How do you hold on to a protein surface built mostly from helices, where greasy side chains lie right beside charged ones? A binder has to cover the hydrocarbon without stranding the charges away from water. That is the problem posed by this site on rubrerythrin from Candidatus Kryptonia. Our structures are all models, so take every effect on binding as a prediction and not a measurement.

Here is the target: MSCEEKEIKNIMIEILRVAIEREKDSFDYYYSASLKACDPSIQKFLLELAEMEKEHRRLLEEKLQQLEAEISVLDGIRSSFEHYE

And here is our starting minibinder, 94 residues long: MEEFLVEIIKILAEQLIEEAEFAEEFAKENDVSPELTDELLYMIKVLREIANDVRDYSISPKKISENYKILVDKREIFRDLLEIIAEEVEKKKE

The binder presents helices 1 and 3 to the target. Mutations always refer to the binder, and each candidate is built on and compared with the working design, our best so far.

## Candidate 1: position 26

We begin with F26V in helix 1, and predicted binding is weaker. The phenylalanine lies across the target's S41, I42 and F45, whereas valine reaches only F45. Binder E90 also leaves target I42, gaining a hydrogen bond to the target's C38 backbone. Valine probably covers too little of this patch, and we keep the starting design.

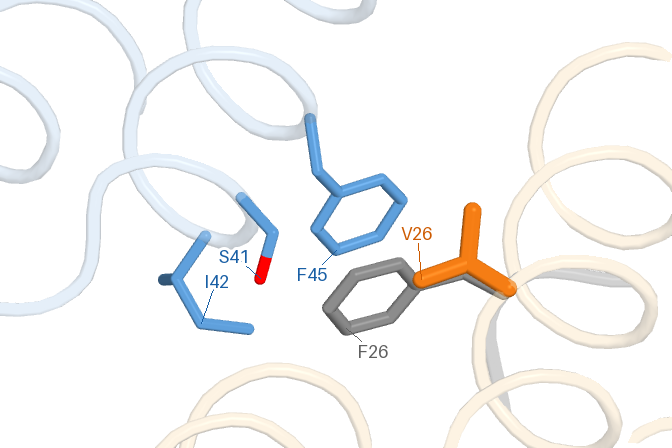
F26V beside target S41, I42 and F45, with the old side chain gray, the new one orange and target residues blue. Throughout, dashed lines are the polar contacts of just the one model drawn; some don't hold up in repeat predictions, and the text doesn't count them.

## Candidate 2: position 4

F4Q, early in helix 1, brings a predicted gain. Both side chains rest against target M12, and farther along, binder Q15 picks up target L60. An amide may suit this end of the interface better than a greasy ring, though the contacts offer no clear explanation. F4Q enters the working design.

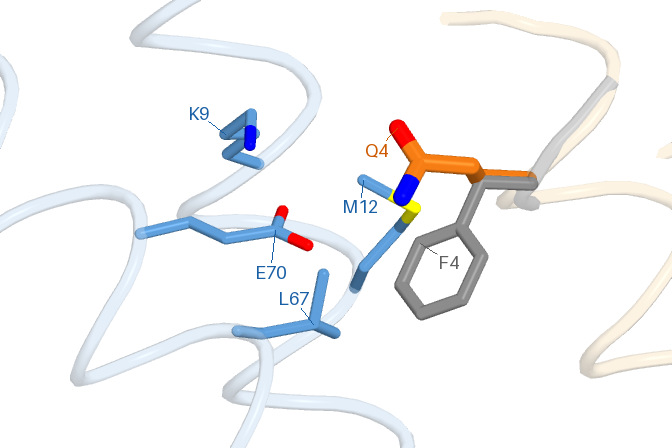
F4Q with target K9, M12, L67 and E70.

## Candidate 3: positions 19 and 79

With E19Y/R79D, predicted binding is essentially unchanged. Binder E19 sits near the target's like-charged E23 and E53; tyrosine hydrogen-bonds to both and retains target H56. In helix 3, D79 exchanges arginine's contacts with target S26 and Y29 for a salt bridge to R22 and a hydrogen bond to Y30. Attractive chemistry, but some packing is lost elsewhere, and we leave the pair behind.

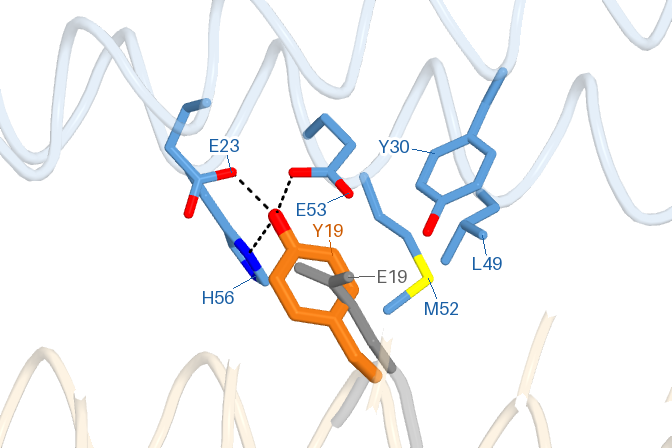
E19Y among target E23, Y30, L49, M52, E53 and H56.

## Candidate 4: positions 90 and 93

E90D/K93S, at the end of helix 3, is about level by the score. Aspartate still meets target I42, while serine replaces lysine's salt bridge to target D39 with a hydrogen bond. That ion pair seems dispensable, perhaps because water competes for it. The working design stays.

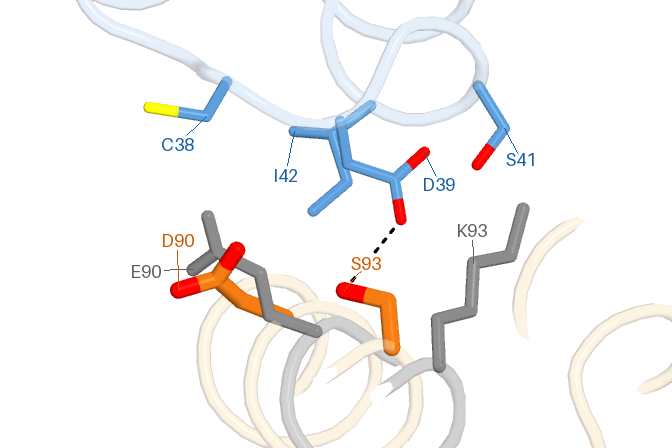
E90D/K93S near target C38, D39, S41 and I42.

## Candidate 5: positions 26 and 72

F26I/V72I is less likely to bind, by the model. Like valine, I26 keeps target F45 but loses S41 and I42. In helix 3, I72 touches target R22 just as V72 does. Suspicion falls on the missing ring, although this pair cannot separate the two effects. We discard it.

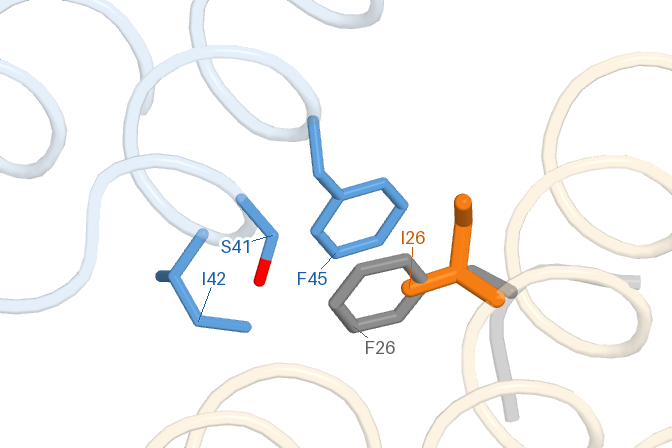
F26I with target S41, I42 and F45.

## Candidate 6: positions 4 and 41

Next is Q4E/L41I, with no appreciable predicted change. Glutamate keeps target M12 and adds a salt bridge to target K9, while position 41, in helix 2, has no steady target contact in either form. Position 4 appears to accept a charge as well as an amide, but we stay with Q4 and L41.

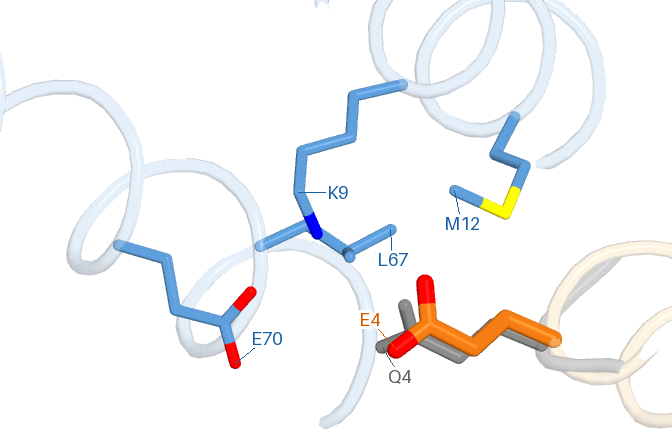
Q4E alongside target K9, M12, L67 and E70.

## Candidate 7: position 79

R79Q leaves predicted binding about where it is. Arginine hydrogen-bonds to target S26 and leans on target Y29; the shorter glutamine only grazes them. These interactions apparently contribute little overall. With nothing gained, R79 remains.

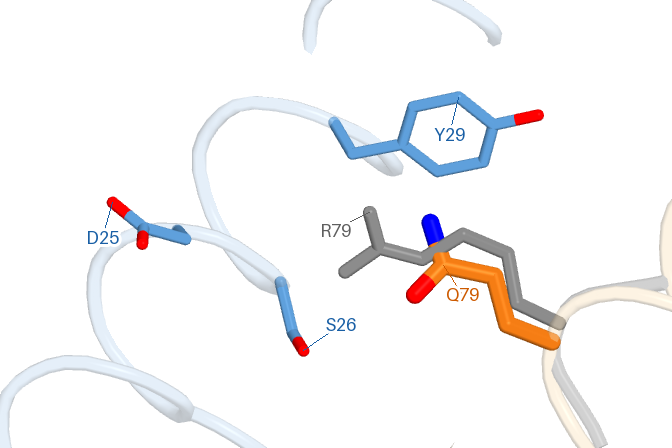
R79Q near target D25, S26 and Y29.

## Candidate 8: positions 2 and 11

For E2R/I11E, both in helix 1, the model sees little difference. Position 2 gives up a glancing contact with target I8. Isoleucine 11 only brushes target L59, L60 and K63, and glutamate settles against K63, though without a salt bridge. Both positions look peripheral, and we pass on this pair.

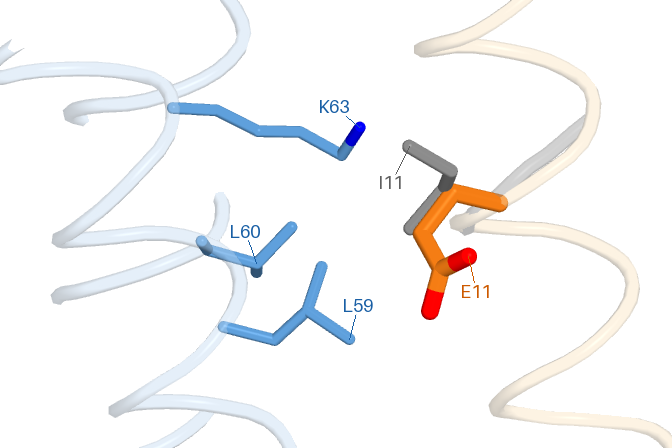
I11E with target L59, L60 and K63.

## Candidate 9: positions 86 and 90

A86G/E90A, in helix 3, is a draw by the score. Alanine and glycine at 86 both merely skim target I42, and shortening E90 loosens its contact with the same residue. Binder F26 also loses target S41. None of this seems to carry much weight, and the working design stands.

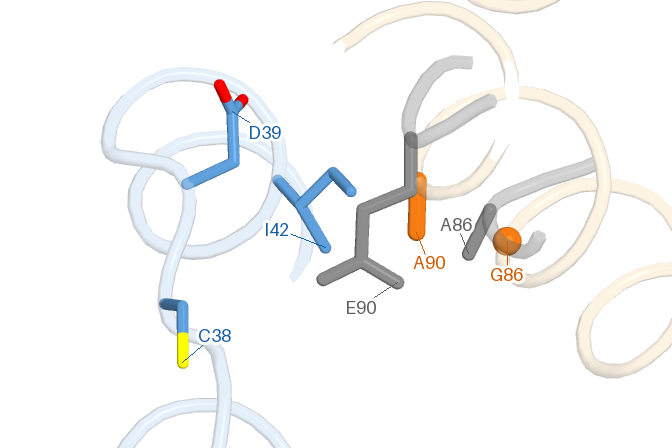
A86G/E90A near target C38, D39 and I42.

## Candidate 10: position 10

K10V gives neither a predicted gain nor a loss. This helix 1 position makes no lasting target contact as lysine or valine, so the indifference makes sense. A salt bridge appears between binder E76 and target R22 without evident benefit. We retain K10.

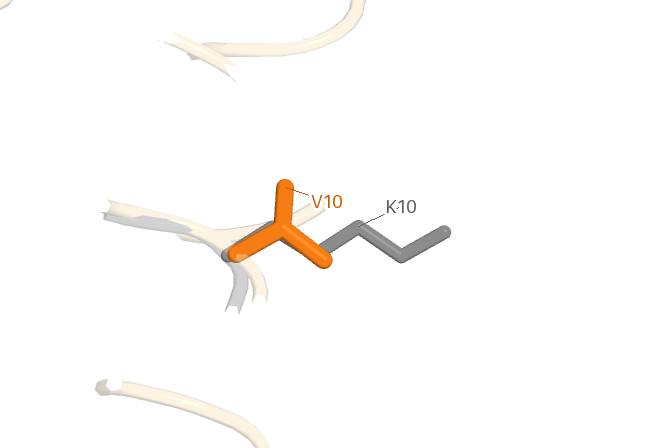
K10V, with no target residue close enough to draw.

## Candidate 11: position 23

With A23R, predicted binding is much weaker. Alanine's methyl group, on helix 1, nestles against target F45. Arginine loses that contact, reaching instead to target L49 and hydrogen-bonding to Y30. The likely trouble is a long, charged side chain forced into a tight hydrophobic spot, a cost that a hydrogen bond cannot repay. A23 stays.

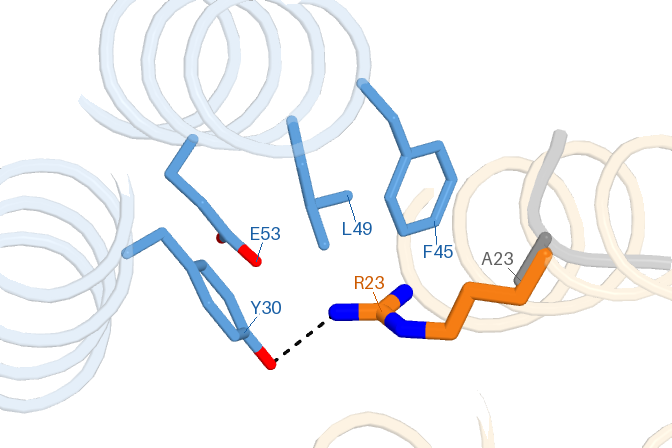
A23R among target Y30, F45, L49 and E53.

## Candidate 12: position 8

I8L in helix 1 is about as likely to bind as the working design, by the model. Leucine preserves isoleucine's contacts with target M12 and L16 and adds I15. Either hydrocarbon shape seems to serve, so we keep I8.

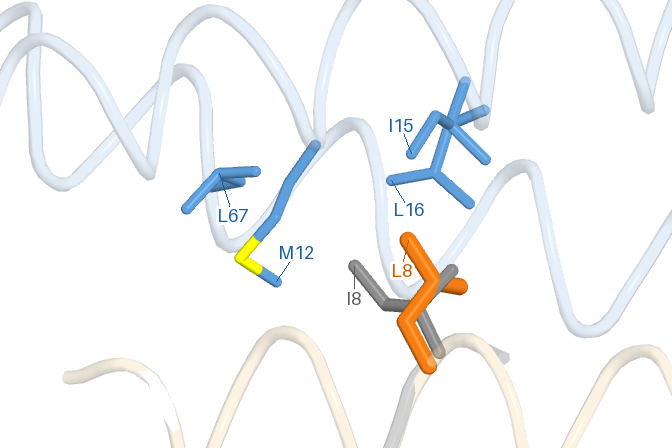
I8L with target M12, I15, L16 and L67.

## Candidate 13: positions 12 and 82

L12Y/L82I makes no real difference to predicted binding. In helix 1, tyrosine keeps target A19 but lets go of L60. In helix 3, isoleucine meets the same target Y30, F45 and L49 as leucine. Neighboring contacts shuffle, some gained and some lost, and we adopt neither mutation.

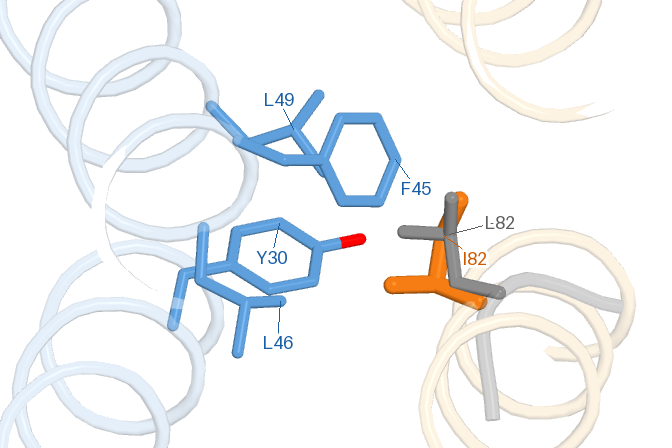
L82I against target Y30, F45, L46 and L49.

## Candidate 14: positions 8 and 78

I8L/F78A comes out roughly even by the score. L8 again adds target I15, while alanine in helix 3 removes F78's faint touch on target Y30. Binder L82 loses target Y30 and F45, and binder R75 loses its salt bridge to target E23. The contacts don't explain why this costs so little. The working design is unchanged.

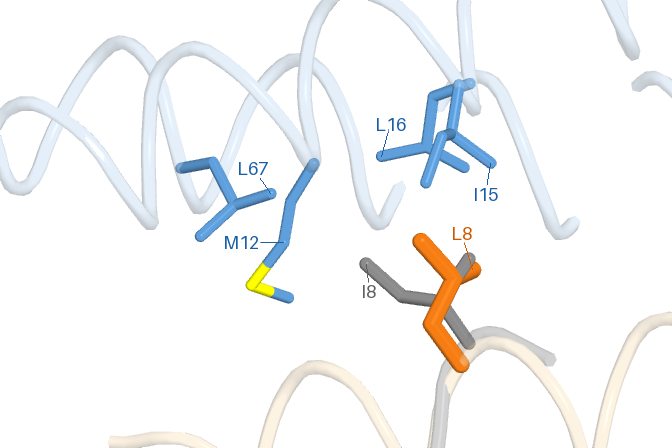
I8L beside target M12, I15, L16 and L67.

## Candidate 15: positions 26 and 93

Predicted binding holds steady with F26Y/K93M. Tyrosine stays against target S41 and F45 and hydrogen-bonds to S41, although it loses I42. Methionine touches target D39 without lysine's salt bridge. Set beside valine and isoleucine, this suggests that an aromatic ring at 26 matters more than the I42 contact itself. We continue with F26 and K93.

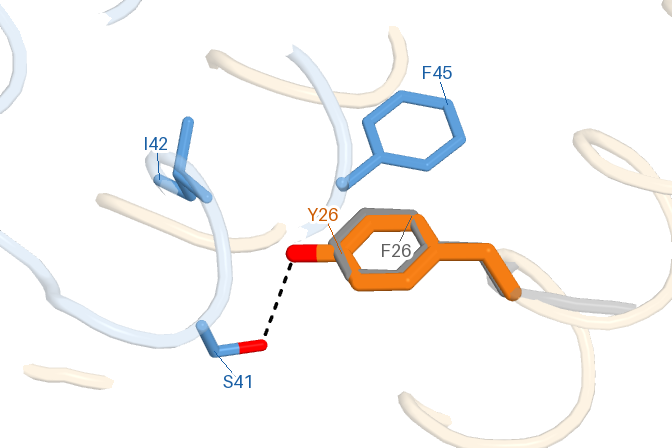
F26Y with target S41, I42 and F45.

## Candidate 16: positions 2 and 86

E2R/A86V is superior by the score. R2 has no steady target contact, while position 86 goes from skimming target I42 to sitting against F45. Binder F26 loses target S41. Extra hydrophobic cover on F45 is the plausible cause, since E2R brings no predicted gain alongside I11E, but A86V is never tested alone. Both mutations join the working design.

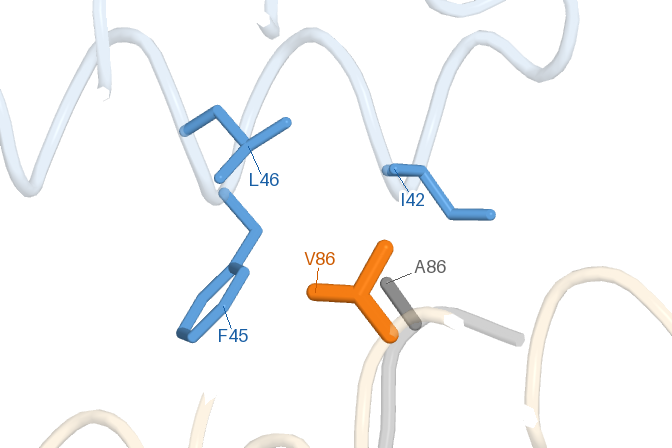
A86V near target I42, F45 and L46.

## Candidate 17: positions 19 and 23

E19S/A23S produces no clear predicted shift. S19 removes the like-charge clash and hydrogen-bonds to target E53, but surrenders L49 and H56, so the effects may cancel. S23 keeps alanine's contact with target F45, suggesting that a small side chain fits here even when polar. We carry neither forward.

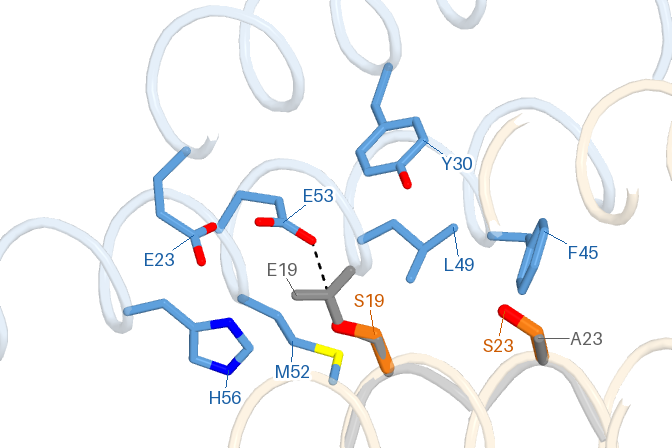
E19S/A23S among target E23, Y30, F45, L49, M52, E53 and H56.

## Candidate 18: positions 26 and 68

F26N/Y68D results in a predicted loss. Asparagine keeps target F45 but loses I42, and binder V86 shifts from F45 to I42. In helix 3, aspartate still touches target I15, placing a charge where tyrosine offers a ring. Either mutation could be responsible, though the outcome fits the pattern at 26. We set both aside.

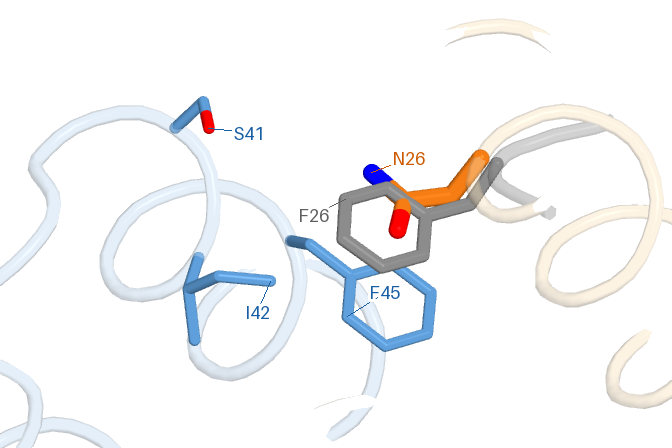
F26N with target S41, I42 and F45.

## What the predictions favor

The best design overall is candidate 16, carrying E2R/F4Q/A86V, and its predicted binding is stronger than that of the start.

Its sequence is: MREQLVEIIKILAEQLIEEAEFAEEFAKENDVSPELTDELLYMIKVLREIANDVRDYSISPKKISENYKILVDKREIFRDLLEIIVEEVEKKKE

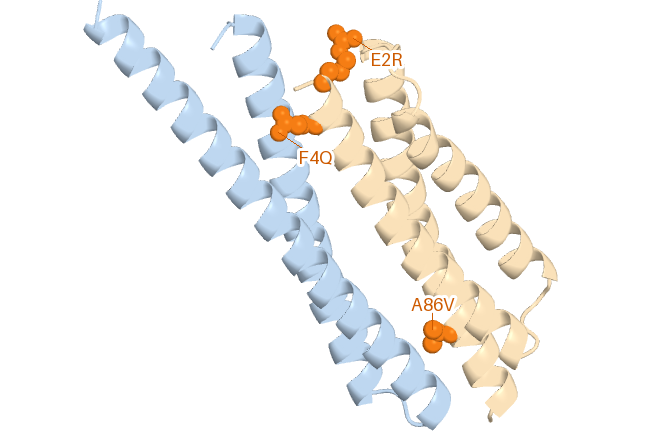
The whole final complex, with the target pale blue, the binder pale orange and side chains that differ from the start as orange spheres.

So what does this target want? The predictions favor hydrophobic cover around its I42, F45 and L49. On the binder, that means an aromatic ring at 26, a small residue at 23, leucine or isoleucine at 82, and probably valine at 86. Binder F22 also spans target F45, E48, L49 and M52, but its importance is untested.

At the other end, the models favor glutamine or glutamate over phenylalanine at binder position 4; in the final model, Q4 hydrogen-bonds to target E70. Isoleucine or leucine at binder position 8 covers target M12 and L16. Binder positions 19, 79, 90 and 93 appear forgiving, and candidates with new salt bridges or hydrogen bonds are not reliably predicted to bind better. Above all, the predictions argue against trading the ring at 26 for a smaller side chain, or crowding position 23 with a large, charged one.